A proline between the two catalytic cysteines of Aspergillus thioredoxin marked one edge of the site covered by this 92-residue minibinder. All structures and outcomes here were computed, not measured in an assay.

Target: MAYSLPLDITDRFLCVTSKSEFDTLIESSKVVIIFCTAEWCGPCKAMDPLFYEHAAEYKERSDSMKFVKVDTDDVPELAQELGIRSIPAFLVFENGEKVDSAANPAALKQLVDWAAGQLE

Starting binder: QTVTADEKYNGFLKFVAYIDDYTLDFFYDPDDDTVYVFLKDKDGNYEASTFDGGDFSSLRVEILKTDDPNVLDLIVYFEDGSTEEVTAILQQ

Computed backbone of the complex, before any changes:
């Protein structure tokens, strides 16, 4: 499989822009952590530096563990499919299936620690 | 490609201070002086934060002036009314 990924963290946090892009990502990655956010969301902005710090910590494992964002206003069909009722919301997918979710700093850390533990 | 410090925290600068065995992580936005703070115990568990909605106590902070761009001086106000003056050091 080619590693030409559309998601990149070198300049700005990478955003999933369509449901099909997300479906492809979760089918091809061992673990995906997705941050559901929106521009108007103050608590989401507070979580940004923590999310980016986690992503940077696992940069060397990016072949297996992906950190991505979705703007729920830009991709409402995905937000609806994911059942997002409030933001911030962090969801972890393992091998294409939703396994857990988080909405605060401690829960996010636990979710990331668990996800990292699943990597071979 | 390596991730720079600015990319690592989405444009925030990270400053760190210590109180006893606790760590204070400060994420500072130099564009508008916004600061988010997380107090962690020695095991990395959250004890207090400026974030609403966590299962930990609330805190508030006030930035004091400094002459050194690598240093952030702050007063931290805890929920019980106590305060701590801390000197936080810029991380790379």
């Amino acid at each position: 499989m080619a590693y030409s990924l559309p998601l990149d963290i070198t300049d700005r946090f990478l955003c999933v822009t369509s449901k099909s892009e997300f479906d492809t990502l979760i089918e091809s990655s061992k673990v995906v952590i997705i941050f559901c956010t929106a521009e108007w969301c103050g608590p989401c902005k507070a979580m940004d530096p923590l999310f980016y710090e986690h992503a940077a910590e696992y940069k060397e494992r990016s072949d297996s563990m992906k950190f991505v964002k979705v703007d729920t206003d830009d991709v409402p069909e995905l937000a609806q499919e994911l059942g997002i009722r409030s933001i911030p919301a962090f969801l972890v997918f393992e091998n294409g299936e939703k396994v857990d979710s988080a909405a605060n700093p401690a829960a996010l850390k636990q979710l990331v620690d668990w996800a990292a533990g699943q990597l071979e | 490609q390596t991730v720079t410090a600015d990319e690592k925290y989405n444009g925030f600068l990270k400053f760190v201070a210590y109180i006893d065995d606790y760590t204070l992580d400060f994420f500072y936005d130099p564009d508008d002086d916004t600061v988010y703070v997380f107090l962690k115990d020695k095991d990395g568990n959250y004890e207090a934060s400026t974030f609403d909605g966590g299962d930990f106590s609330s805190l508030r902070v006030e930035i004091l002036k400094t002459d050194d761009p690598n240093v952030l001086d702050l007063i931290v106000y805890f929920e019980d009314g106590s305060t701590e003056e801390v000197t936080a050091i810029l991380q790379q």

The binder laid an aromatic sheet and its loops across the target, from that proline, P43, along the helix carrying P49 and E53, and over to P105. Each design was made from the best design so far and compared with it, and mutations were kept only if it came out ahead.

Incorporating Y9→N and Y36→R was predicted to reduce affinity sharply. No reliable pose remained. Y9, in a loop, had rested on the target's E53, and Y36, in strand 3, on its A46, a small nonpolar surface that plausibly suited a ring better than a charge.

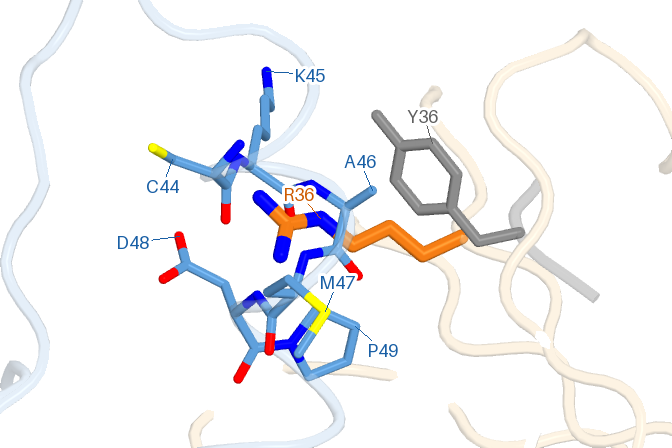
Y36→R on the earlier pose near target A46 and P49, with the old side chain gray, the new one orange and target residues blue. Throughout, dashed lines are the polar contacts of just the one model drawn; only those that persist from model to model count as bonds in the text.

Q1→N with F51→S gave a likely much poorer binder, again without a dependable pose. Q1 had made no steady contact, whereas the loop residue F51 had covered the target's P43, M47, N104 and P105. Serine could hardly fill that space, making it the likelier cause.

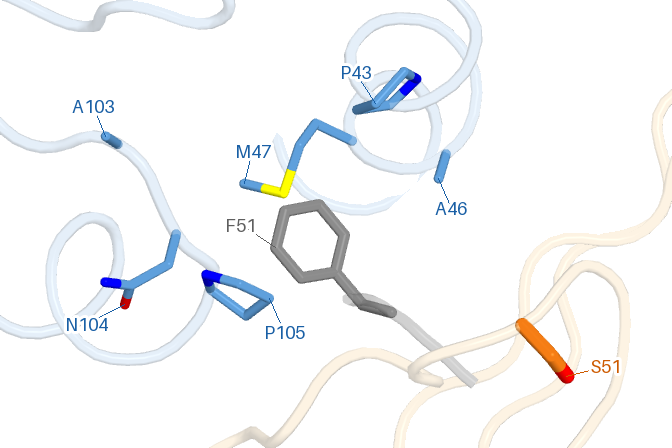
F51→S on the earlier pose, with target P43, M47, N104 and P105.

Following V3→L and N10→F, both in loops, predicted binding was enhanced. Position 3 lost its contact with the target's I9. Position 10 gave up hydrogen bonds to the target's D48 and Y52, but stayed against Y52 and reached F13, so aromatic packing may have outweighed the polar bonds. The pose shifted, bringing binder F12, F27 and Y36 onto target Y52, E53 and P49, respectively. Both mutations were carried forward.

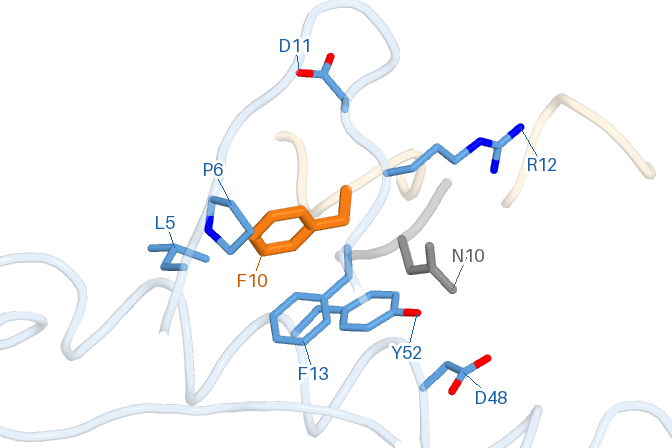
N10→F beside target F13, D48 and Y52.

Introducing F10→Y and Y36→W was expected to lower affinity steeply. Y10 kept the target's F13 and Y52 and added R12, but W36 touched only A46, where tyrosine had also covered K45 and P49. As the binder moved, its F12 left target Y52 and its F27 left E53. The bulkier indole may have fitted poorly against the helix.

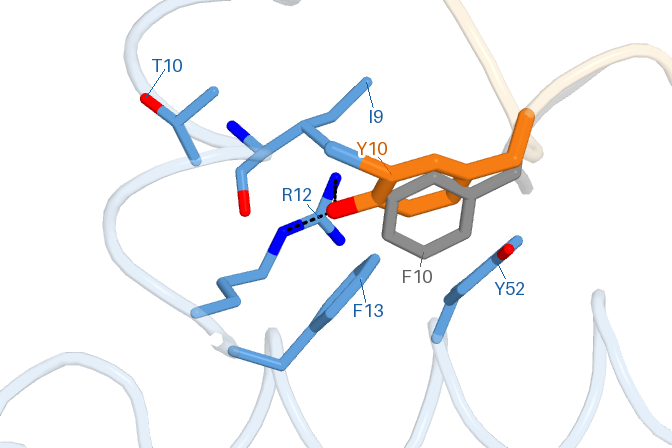
F10→Y, with the old binder laid onto the new pose, near target R12, F13 and Y52.

F10→N plus F27→W made a likely poorer binder. N10 hydrogen-bonded to the target's Y52 but no longer reached F13, while W27, in strand 2, met the same P49 and E53 as before. The pose shifted, separating binder F12, Y36 and Y46 from target Y52, P49 and L50, respectively.

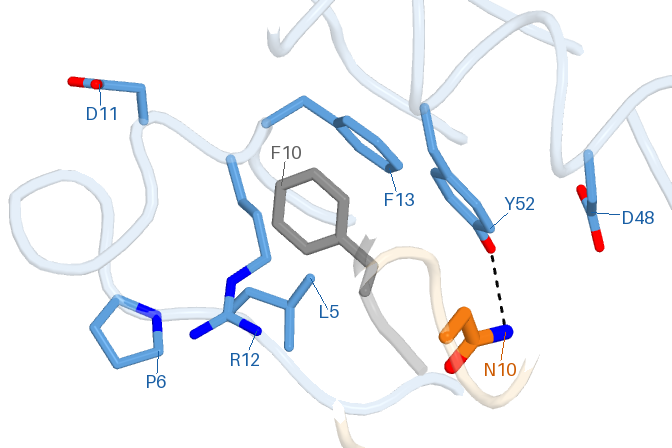
F10→N beside target F13, D48 and Y52.

After Y36→R and F51→H, modelled binding was greatly reduced, and the binder could not be placed reliably. Y36 had lain along the target's K45, A46 and P49, and F51 in a largely nonpolar patch that now included P88. Histidine kept a ring, but probably too polar a one for methionine and prolines.

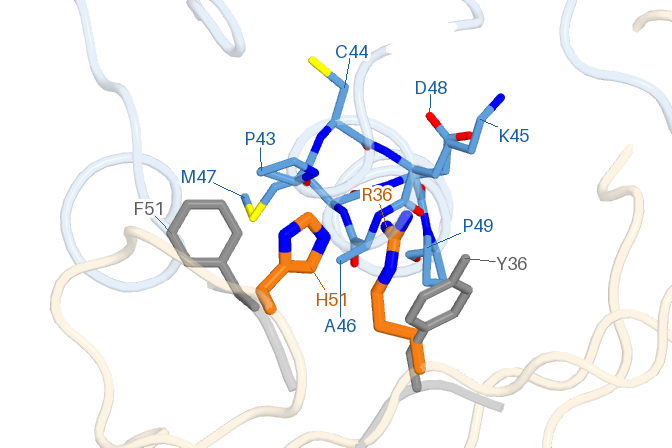
F51→H and Y36→R on the earlier pose, with target P43, A46, M47 and P49.

Combining G11→R with F51→Y was predicted to cut affinity heavily. The pose became uncertain. The hydroxyl may have found no room or partner around the target's M47 and P88. Alternatively, although G11 had no steady contact, its loop may have needed glycine's flexibility.

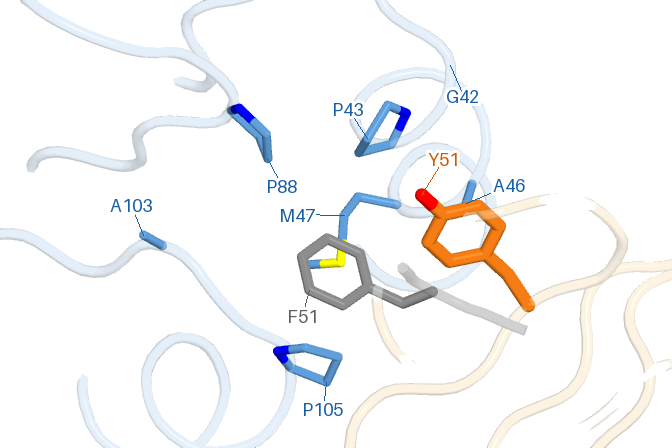
F51→Y among target P43, M47, P88 and P105.

F10→N together with F27→Y was likely a step down in binding. N10 leaned on the target's Y52 but lost F13. Y27 kept P49 and E53 and added a hydrogen bond to E53, and the binder's D25 no longer sat near that like charge. These apparent gains seemed not to make up for the missing ring at position 10.

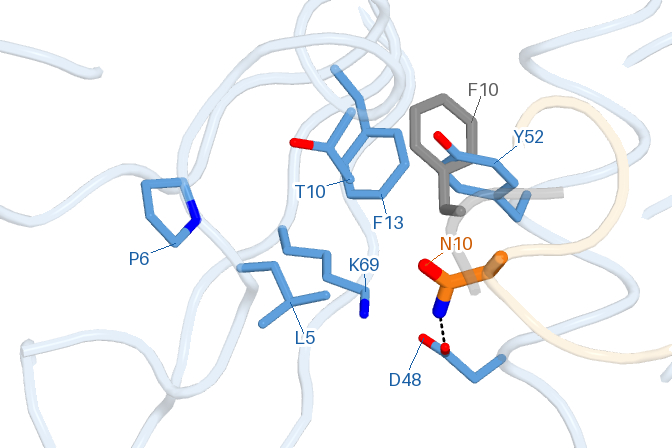
F10→N near target F13 and Y52.

With Y36→E and Y46→F, computed binding fell a long way, leaving no trustworthy pose. The loop residue Y46 had touched the target's L50, P105, A106 and K109, and lost only a hydroxyl. The more drastic mutation replaced the ring over A46 and P49 with a carboxylate, which I suspect mattered more.

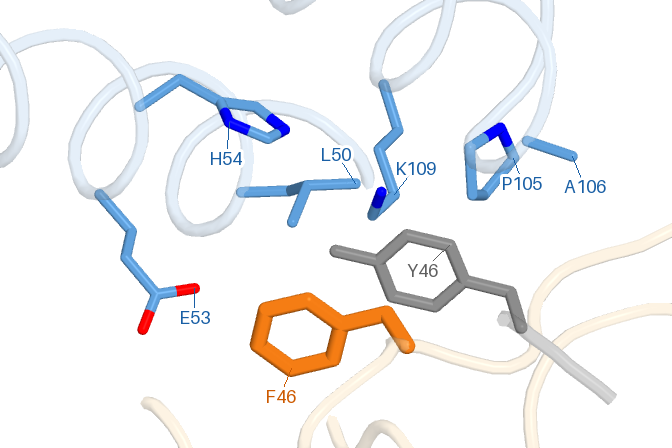
Y46→F on the earlier pose, with target L50, P105, A106 and K109.

Incorporating F12→L and Y36→D was expected to weaken affinity severely. No convincing complex emerged. F12, in strand 1, had spanned the target's P49 and Y52, so both mutations removed a ring from P49. Prolines pack well against aromatic faces, which neither replacement offered.

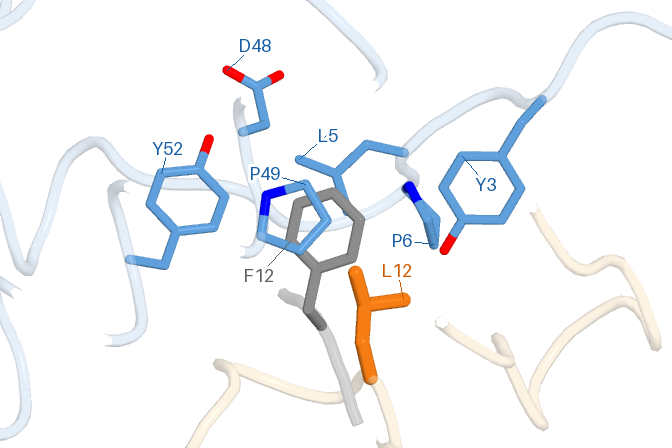
F12→L beside target P49 and Y52.

E7→D with F10→Y gave a likely better binder. Loop position 7 had no steady contact before or after, and Y10 sat against the target's F13 and Y52 just as phenylalanine had, so the contacts did not explain the gain. The result did suggest that Y36→W had been the problem in the earlier pairing with F10→Y. This became the best design so far.

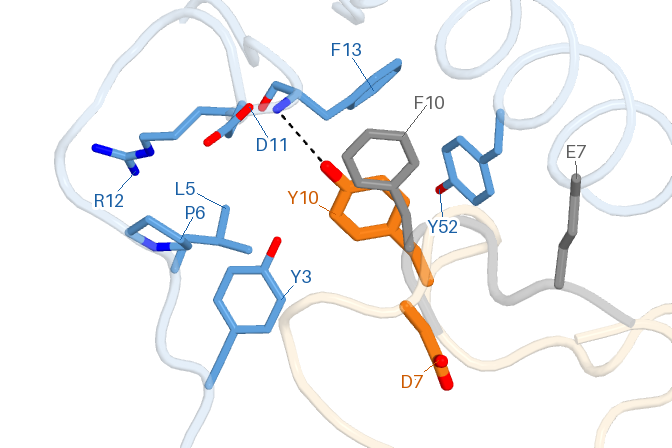
F10→Y and E7→D, with target R12, F13 and Y52.

Following Y10→W and F51→Y, predicted binding dropped steeply and the pose was no longer reliable. Tryptophan may have been too large beside the target's F13 and Y52. However, F51→Y had now accompanied this result with different partners, raising suspicion of a hydroxyl in the patch around the target's M47.

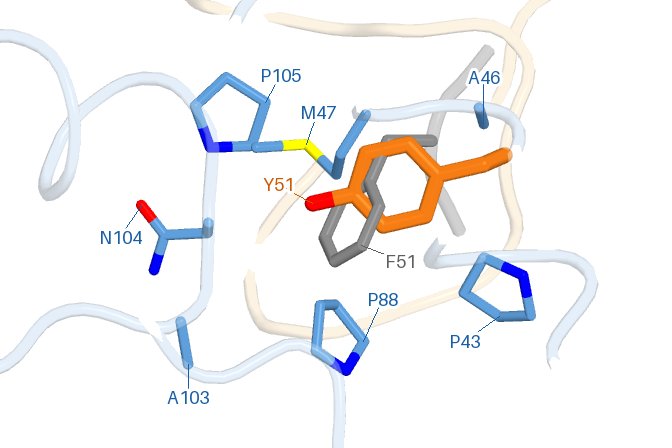
F51→Y near target P43, M47, P88 and P105.

Introducing Y10→N and S49→A was predicted to reduce affinity greatly. A49, in strand 4, settled onto the target's P105, which serine had only grazed. N10 hydrogen-bonded to target D48 and kept Y52, but again lost F13. The pose moved, taking binder F27, Y36 and F51 off target E53, P49 and P88, respectively.

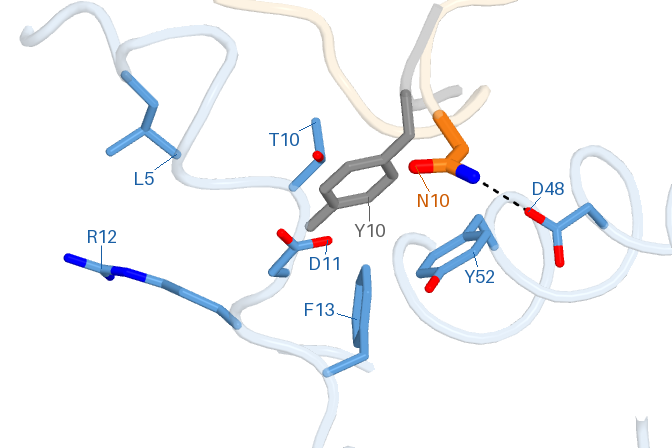
Y10→N beside target F13, D48 and Y52.

L3→V plus F38→L made a likely far weaker binder with no settled pose. L3 had lacked a steady contact, and valine had been compatible with a pose at the start. That pointed to F38 in strand 3, where leucine may have been too small to bridge the target's L50 and P105.

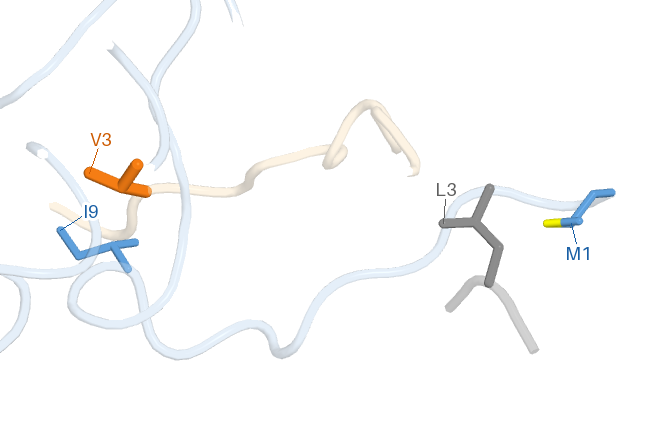
L3→V on the earlier pose, with target M1 and I9.

After N45→T and D52→E, modelled binding was much reduced. Both were peripheral loop positions: 45 lost a faint touch on the target's K109, and 52 still just brushed P43. The pose shifted and binder K8 left target A56, but these small changes hardly explained so large a drop.

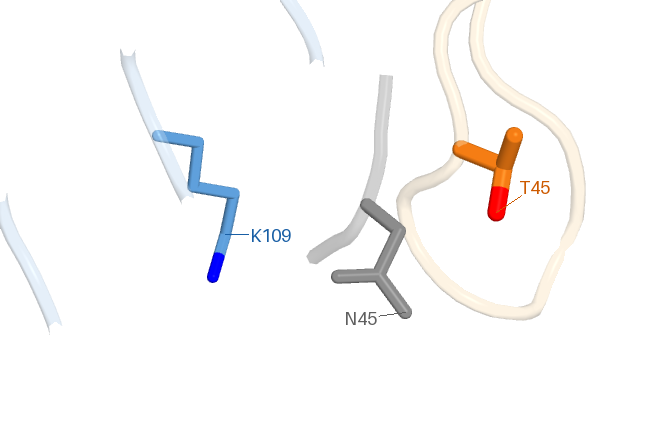
N45→T near target K109.

Combining F27→L with G44→Q was expected to lower affinity sharply. The binder had no dependable placement. Leucine removed the flat face that had covered the target's P49 and E53, while glutamine might have strained the loop where G44 had skimmed K109.

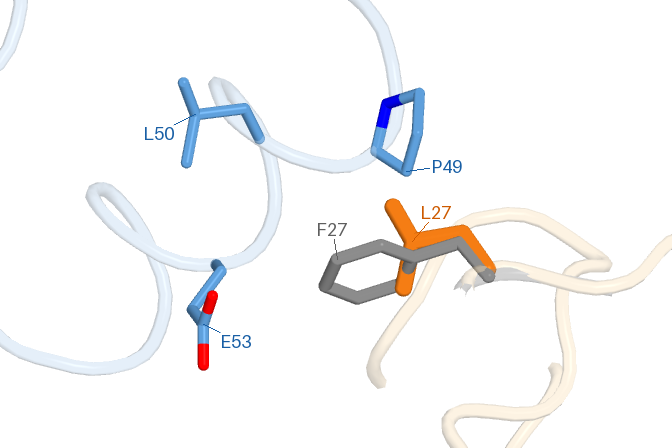
F27→L on the earlier pose, with target P49, L50 and E53.

Y9→K with F27→V gave a likely much poorer binder, also lacking a reliable pose. Both rings had lain against the target's E53. Lysine could in principle pair with that glutamate, but any benefit seemed insufficient, and valine offered P49 far less surface.

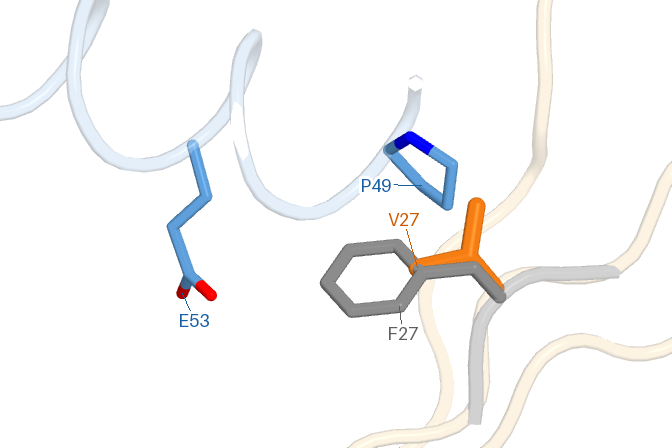
F27→V on the earlier pose, with target P49 and E53.

Following Y9→L and K14→R, predicted binding was greatly reduced, with no credible pose. Y9 had rested on the target's E53, and K14, in strand 1, had formed a salt bridge with it. Arginine kept the charge, so either its different shape or the lost ring could have been responsible.

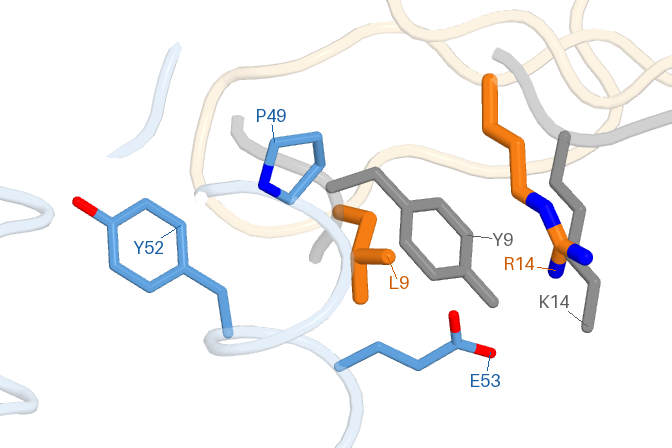
Y9→L and K14→R beside target P49, Y52 and E53.

The best design overall came from the E7→D and F10→Y step. It differed from the start by V3→L, E7→D and N10→Y, had a confidently modelled interface, and was predicted to bind far better.

Final binder: QTLTADDKYYGFLKFVAYIDDYTLDFFYDPDDDTVYVFLKDKDGNYEASTFDGGDFSSLRVEILKTDDPNVLDLIVYFEDGSTEEVTAILQQ

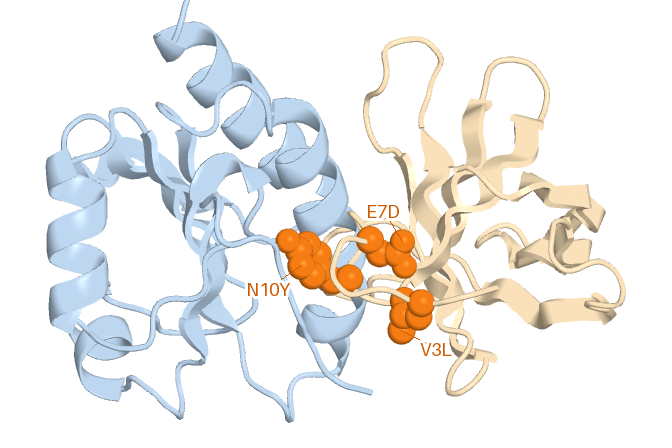
The whole final complex, with the target pale blue, the binder pale orange and side chains that differ from the start as orange spheres.

Since mutations always came in pairs, the preferences at single positions remained inferences. The predictions favored a broad aromatic surface: binder F12, F27 and Y36 around the target's P49, and F38, Y46, F51 and F56 around its P105, with F51 also reaching P43, M47 and P88. At position 10, they favored tyrosine or phenylalanine against the target's F13 and Y52 over a hydrogen-bonding asparagine. The target's E53 was met by the binder's Y9 ring and K14 charge.

The predictions argued against charged residues or tryptophan at binder position 36, against polar groups at 51, even a single hydroxyl, and against trading the rings at 9, 12, 27 or 38 for nonaromatic side chains. Above all, they favored keeping closely fitting rings on this target's prolines.